Q: What surface of the target does the binder cover?

A: This nanobody is modelled against SsrA-binding protein from the Patescibacteria group, over a patch of strands and the adjoining loops and helices. All structures and binding effects here are computed, not measured.

Q: The target sequence is: MRHFNRDSLDYHFIDKLEAGLALTGSDAKSLRTQTVQFANSKVEITNGQPVILNLHIPLYKYSQGQTIDTTRTRNLLLSQKQIAKLISYRHQKYMLIPIAIYLKGKWFKVEIGIGRKMKKYEKREKIRQKESEKGLM

The starting nanobody is: QWQLVESGGGLVQAGGSLRLSCTASGFTISDNVTGWYRQTAGNEREWVAFIWSSGSTNYADSVKGRFTISRDNAKNTVYLQMNSLKPEDTAVYYCATYSYDPDDDDSWGQGTPVTVSS

Here is the predicted structure of the unmutated complex.
Amino acid sequence: MRHFNRDSLDYHFIDKLEAGLALTGSDAKSLRTQTVQFANSKVEITNGQPVILNLHIPLYKYSQGQTIDTTRTRNLLLSQKQIAKLISYRHQKYMLIPIAIYLKGKWFKVEIGIGRKMKKYEKREKIRQKESEKGLM
Amino acid sequence: QWQLVESGGGLVQAGGSLRLSCTASGFTISDNVTGWYRQTAGNEREWVAFIWSSGSTNYADSVKGRFTISRDNAKNTVYLQMNSLKPEDTAVYYCATYSYDPDDDDSWGQGTPVTVSS
Repeated sequence: MRHFNRDSLDYHFIDKLEAGLALTGSDAKSLRTQTVQFANSKVEITNGQPVILNLHIPLYKYSQGQTIDTTRTRNLLLSQKQIAKLISYRHQKYMLIPIAIYLKGKWFKVEIGIGRKMKKYEKREKIRQKESEKGLM
Repeated sequence: QWQLVESGGGLVQAGGSLRLSCTASGFTISDNVTGWYRQTAGNEREWVAFIWSSGSTNYADSVKGRFTISRDNAKNTVYLQMNSLKPEDTAVYYCATYSYDPDDDDSWGQGTPVTVSS
């Protein structure tokens, strides 16, 4: 099982790292059976704790009748060394973007990209370069 | 090698209390994120509480106000004080720590069963 954030393709990443994702049982079931939505999702350090914001995990079917915020803030599991690294990147104005959520052993994991959003010009130039490379073949 | 050993589970009446212990060997518990998960049969493990290396804590909504996680660095041990227990808290409770080494798996204890009778 792997959920990919297509919006991550709009970024140039200078580094990546893996975090644990703390989920309720119903969120874990939803990730196994349903599609997660990453629109506007990002990683931040709040009060020294790493979190993922605006990640939409749909309600698992039998949870209906409850008012649950499907985009509630969720905890990320990182070492102190990794948290310090992310804080340093945030001070340098890099964005922290979730790239993918997947299962590794018994843990749900998030791959986090550190980088900057490509401007429309930069994205167009990258597409032109790929087309030129294919045309030379 | 990294090991986590849980203890303190058992049978308790609803409204009662238990204190779980998790002792680490092979690593320093205060250098890592350590916490508790629980699992009922046929369901996913769900997080309960974590204590960060800084000493900050966070709890699942289902246990806030009833459970308290704490750490004793001299004993290399993390505790979960469980108060006002409900039958819904019946589960196998696992101590877990997140490994920052990409070549290592995260460490889990073997689990300690907790049964809350009505």

How are residues numbered?

A: Sequentially along each chain, with no antibody scheme. Swapped residues are always the binder's, and the residues they touch are the target's.

Q: Does swapping tyrosine 100 to alanine, in CDR3, improve binding?

A: The starting design has no reliable pose, so Tyr100's contacts are unknown. But yes, predicted binding improves greatly. Ala100 makes no consistent contact, suggesting that the bulky ring hindered docking. This variant becomes the parent sequence, on which further swaps build.

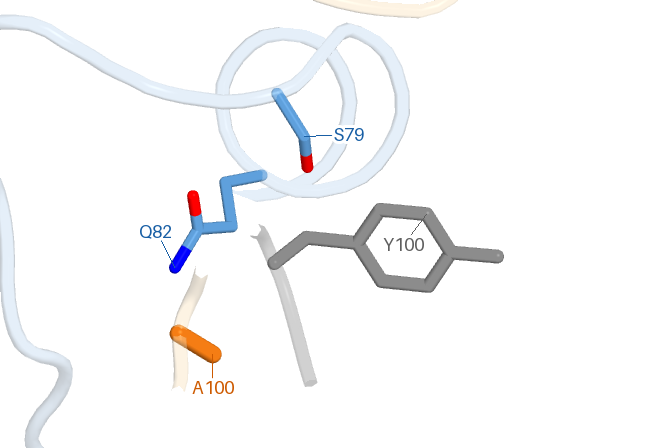
Tyrosine 100 to alanine, with the old side chain gray, the new one orange, and target Ser79 and Gln82 blue. Dashes in these pictures mark polar contacts in a single prediction; some don't hold up in repeat predictions, and the text doesn't count them.

Q: In CDR3, is tyrosine 98 to methionine with alanine 100 to serine likely to be harmful?

A: Tyr98 hydrogen-bonds to Glu18's backbone and rests against Ala19, Gly20, Leu77, Leu78 and Lys109. Yes, the pair is predicted to be very harmful and is dropped. Met98 reaches Trp107 but loses Glu18, Ala19 and Leu78, while Ser100 meets Gln82. Those losses may matter, though either swap could contribute.

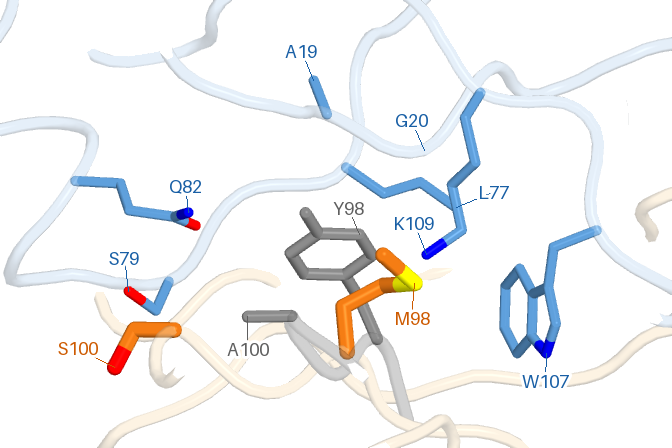
Tyrosine 98 to methionine and alanine 100 to serine, near target Leu77, Gln82 and Trp107.

Q: How's binding affected by serine 56 to asparagine with alanine 100 to glycine? Ser56, in CDR2, lies against Gln49.

A: It isn't, really, in the predictions, so the parent sequence stays. Asn56 adds a hydrogen bond to Asn47's backbone and Gly100 grazes Gln82, but bonds from binder Asp31, Trp52 and Thr57 vanish, perhaps cancelling the gain.

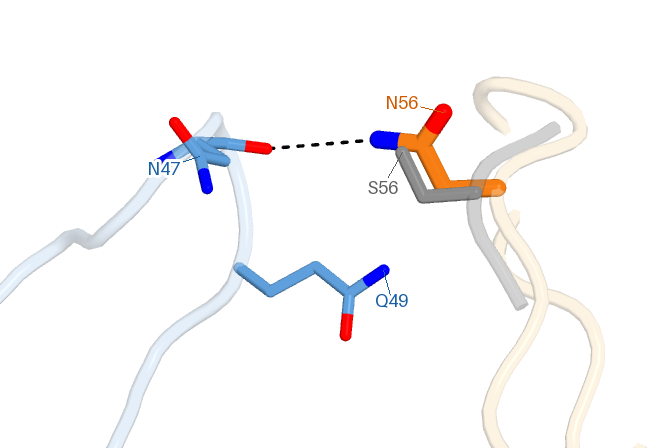
Serine 56 to asparagine, near target Asn47 and Gln49.

Q: Is the variant with phenylalanine 50 to tryptophan and tryptophan 52 to leucine a weaker or stronger partner?

A: Both original CDR2 rings touch Leu77, and Trp52 also meets Gln49, Pro50 and Asn75 and hydrogen-bonds to Leu76's backbone. The variant is predicted to be much weaker and is discarded. No dependable pose emerges, so crowding at 50 or a gap at 52 is only a guess.

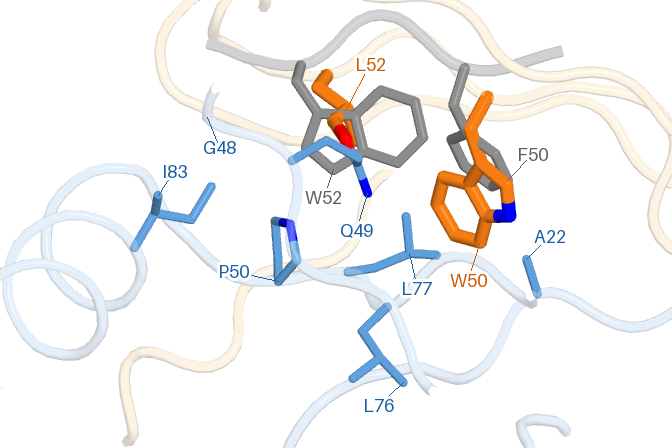
Phenylalanine 50 to tryptophan and tryptophan 52 to leucine, near target Pro50, Leu76 and Leu77.

Q: Does phenylalanine 50 to glutamate with tyrosine 98 to glutamine improve binding? Both rings cover Leu77.

A: No, predicted binding is far worse, and neither is kept. The docking becomes uncertain; polar replacements plausibly suit that hydrophobic leucine poorly.

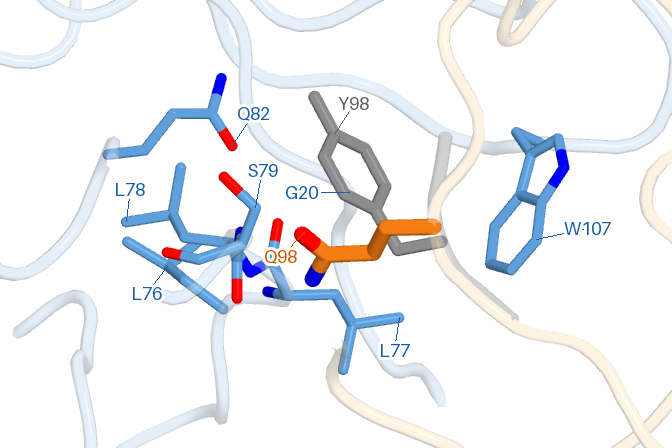
Tyrosine 98 to glutamine, overlaid on the earlier pose near target Gly20, Leu77 and Trp107.

Q: Is serine 54 to aspartate with serine 107 to arginine likely to be harmful? Ser54 in CDR2 brushes Gly48, and Ser107 in CDR3 hydrogen-bonds to Trp107.

A: No, it's predicted to be neutral, and the parent sequence stands. Asp54 hydrogen-bonds to Gln80, while Arg107 has no stable partner. Binder Tyr37 now bonds to Trp107, possibly compensating.

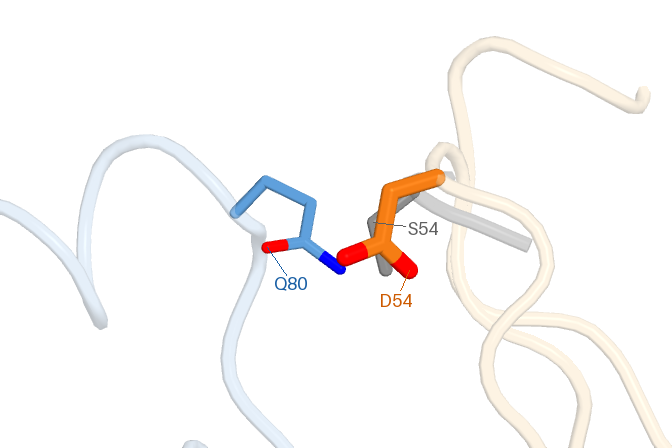
Serine 54 to aspartate beside target Gln80, with the old binder overlaid on the new pose.

Q: How's binding affected by serine 53 to aspartate, serine 56 to valine and serine 99 to threonine? They touch Gln80, Gln49 and, faintly, Lys109, respectively.

A: Very negatively, as modelled, so none carries forward. Without a trustworthy pose, the contacts can't say why.

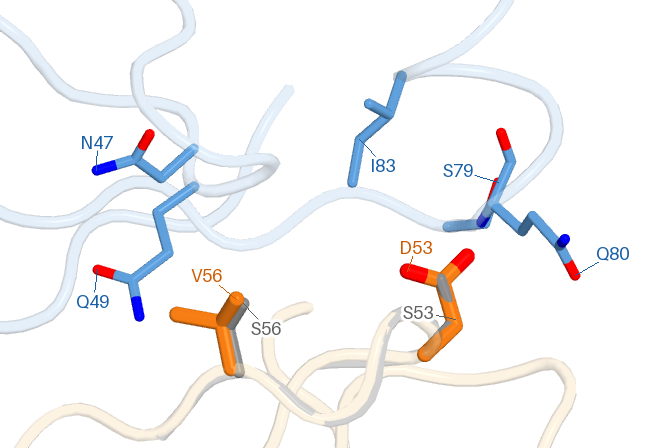
Serine 53 to aspartate and serine 56 to valine, overlaid on the earlier pose near target Gln49 and Gln80.

Q: Does valine 33 to proline, in CDR1, with tryptophan 52 to tyrosine make a weaker or stronger partner? Both old residues lean on Leu77.

A: Stronger, the predictions suggest, and this becomes the parent sequence. Pro33 reaches Leu78 as well as Leu77, while Tyr52 keeps Pro50, Leu77 and the Leu76 bond. Wider hydrophobic contact may help, though neither swap is isolated.

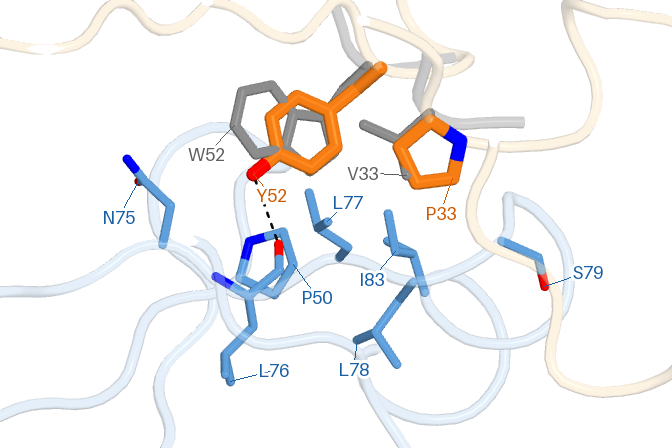
Valine 33 to proline and tryptophan 52 to tyrosine, near target Pro50, Leu76, Leu77 and Leu78.

Q: Do aspartate 31 to proline, tyrosine 52 to tryptophan and aspartate 104 to glutamine improve binding? Asp31 in CDR1 pairs backbones with Gln80, and Asp104 in CDR3 touches Gly105 and Trp107.

A: No, the computed effect is roughly neutral, and they aren't adopted. Pro31 keeps the backbone bond, Trp52 regains Gln49 and Asn75, and Gln104 loses its hold. Gains and losses may balance.

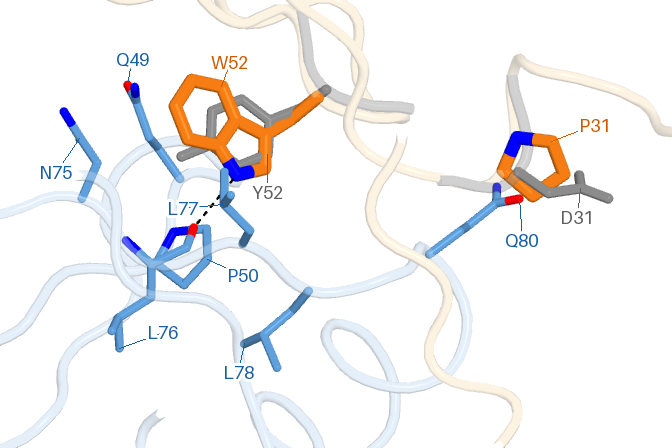
Tyrosine 52 to tryptophan and aspartate 31 to proline, near target Gln49, Leu77 and Gln80.

Q: Is asparagine 32 to histidine likely to be harmful? Asn32, in CDR1, only grazes Ser79.

A: Yes, it's predicted to be very harmful, so Asn32 stays. His32 also just grazes Ser79. Binder Glu46 loses its bond to Gly25's backbone, but the local contacts don't explain so large a drop.

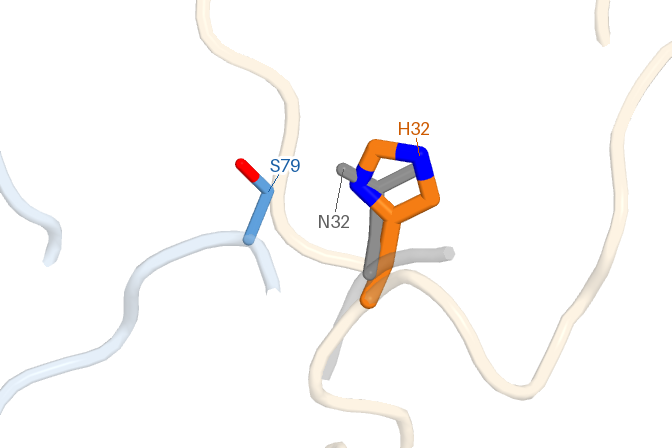
Asparagine 32 to histidine, beside target Ser79.

Q: How's binding affected by serine 53 to glycine with threonine 57 to isoleucine, in CDR2? Ser53 rests on Gln80, and Thr57's backbone hydrogen-bonds to Gln49.

A: Positively, by prediction, and both join the parent sequence. Each new residue only brushes the old partner, but binder Ser54 gains a backbone hydrogen bond to Gln80. Glycine's flexibility may let the loop settle, though Ile57 could contribute.

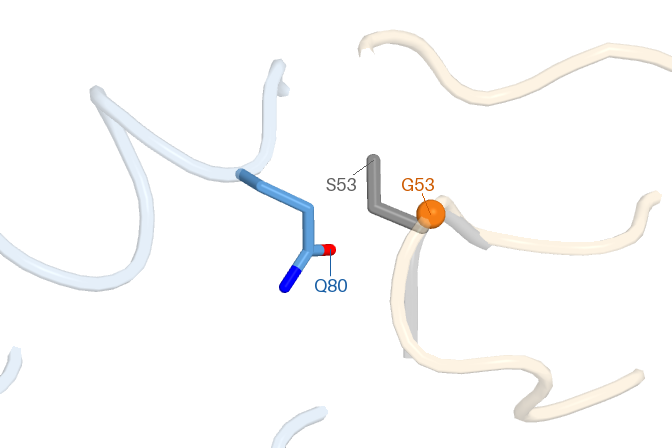
Serine 53 to glycine, beside target Gln80.

Q: Is the variant with tyrosine 98 to methionine and serine 107 to valine weaker or stronger? The old residues hydrogen-bond to Glu18 and Trp107, respectively.

A: Weaker, as modelled, so it's set aside. Met98 touches Ala19, Leu77 and Trp107, and Val107 makes no lasting contact. Losing both hydrogen bonds is a plausible cause.

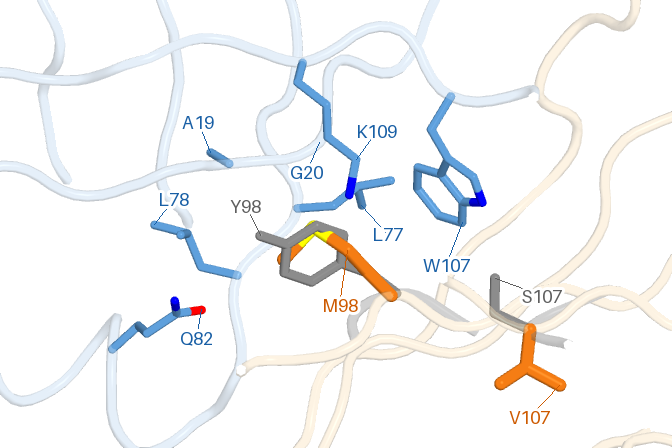
Tyrosine 98 to methionine and serine 107 to valine, near target Ala19, Leu77 and Trp107.

Q: Does glycine 53 to serine with alanine 100 to tyrosine improve binding? At present they skim Gln80 and Gln82.

A: No, predicted binding becomes far worse, and the parent sequence holds. The restored side chains touch those glutamines more fully, yet binder Asp31 and Ser54 lose their backbone bonds to Gln80. Added bulk may hold the loops away.

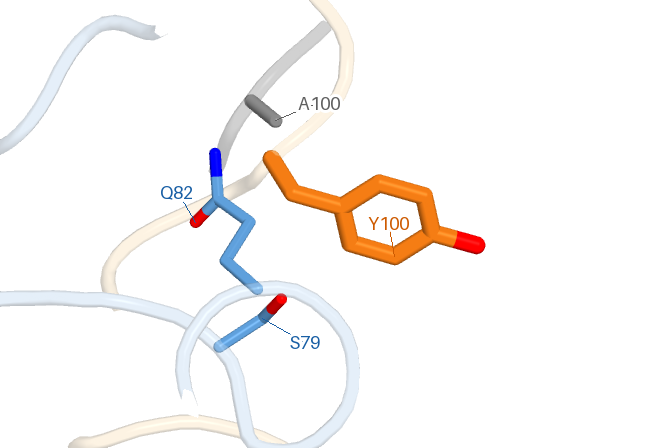
Alanine 100 to tyrosine, near target Ser79 and Gln82.

Q: Are asparagine 32 to tyrosine, serine 99 to aspartate and proline 102 to glutamate likely to be harmful? Asn32 grazes Ser79, Ser99 grazes Lys109, and Pro102 has no regular partner.

A: No, they're predicted to be beneficial, and all enter the parent sequence. Tyr32 settles against Ser79, Asp99 brushes it, and Glu102 stays free. Binder Ser56 gains a hydrogen bond to Gln49. Fuller contact with Ser79 may help, but no single swap can take the credit.

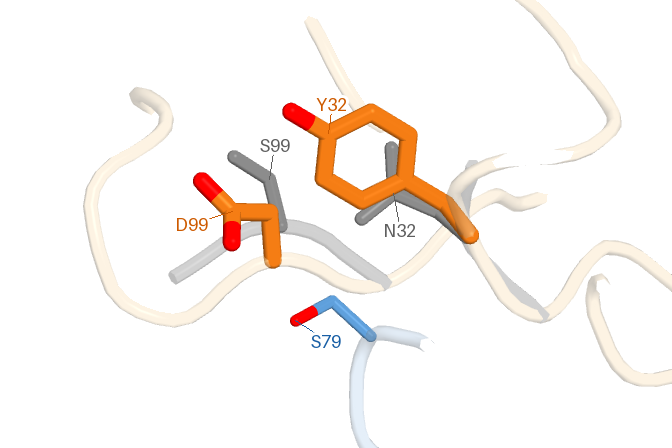
Asparagine 32 to tyrosine and serine 99 to aspartate, beside target Ser79.

Q: How's binding affected by proline 33 to tyrosine with aspartate 104 to glutamate? Pro33 covers Leu77 and Leu78, and Asp104 touches Gly105.

A: Very negatively, in the predictions, so neither is kept. Tyr33 touches only Leu77, Glu104 skims Lys104, and binder Gly53 and Ser56 lose hydrogen bonds. The larger side chains may shift the fit.

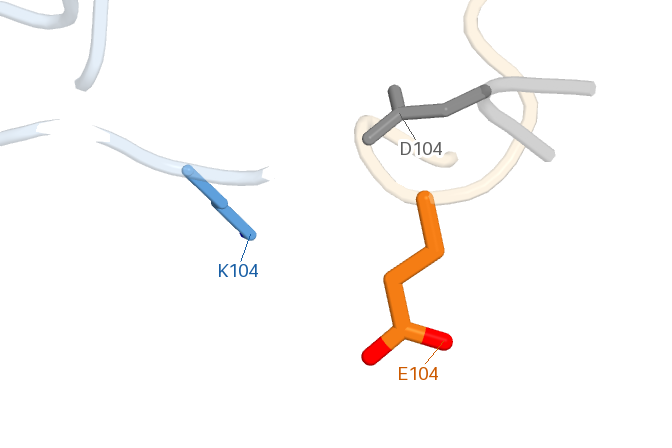
Aspartate 104 to glutamate beside target Lys104, with the old binder overlaid on the new pose.

Q: Which design comes out best?

A: The one carrying Tyr32, Pro33, Tyr52, Gly53, Ile57, Asp99, Ala100 and Glu102. It has a confidently modelled interface and far better predicted binding than the start: QWQLVESGGGLVQAGGSLRLSCTASGFTISDYPTGWYRQTAGNEREWVAFIYGSGSINYADSVKGRFTISRDNAKNTVYLQMNSLKPEDTAVYYCATYDADEDDDDSWGQGTPVTVSS

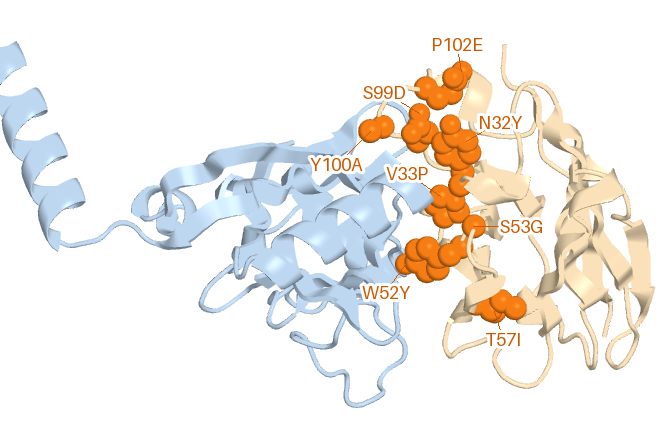
The final complex, with the target pale blue, the binder pale orange and side chains that differ from the start as orange spheres.

Q: What does this target want from a binder?

A: The predictions favor hydrophobic cover for target Leu77, supplied by compact Pro33 and aromatic Phe50 and Tyr98. They also favor hydrogen bonds to the target's backbone: Tyr98 to Glu18, and tyrosine or tryptophan at 52 to Leu76. The best design uses small residues at binder 53 and 100, bonds to target Gln80 through the backbones of 31, 53 and 54, and sets Tyr32 against target Ser79.

The framework contributes too, though no swap tests it. Binder Glu44 forms a salt bridge with Arg32, binder Trp47 pairs backbones with Leu23, and binder Tyr37 and Trp108 lie against Trp107.

The predictions disfavor histidine at 32 and, with less certainty because those swaps come in combinations, replacing Phe50 or Tyr98, leucine at 52 and tyrosine at 33. They consistently disfavor tyrosine at 100.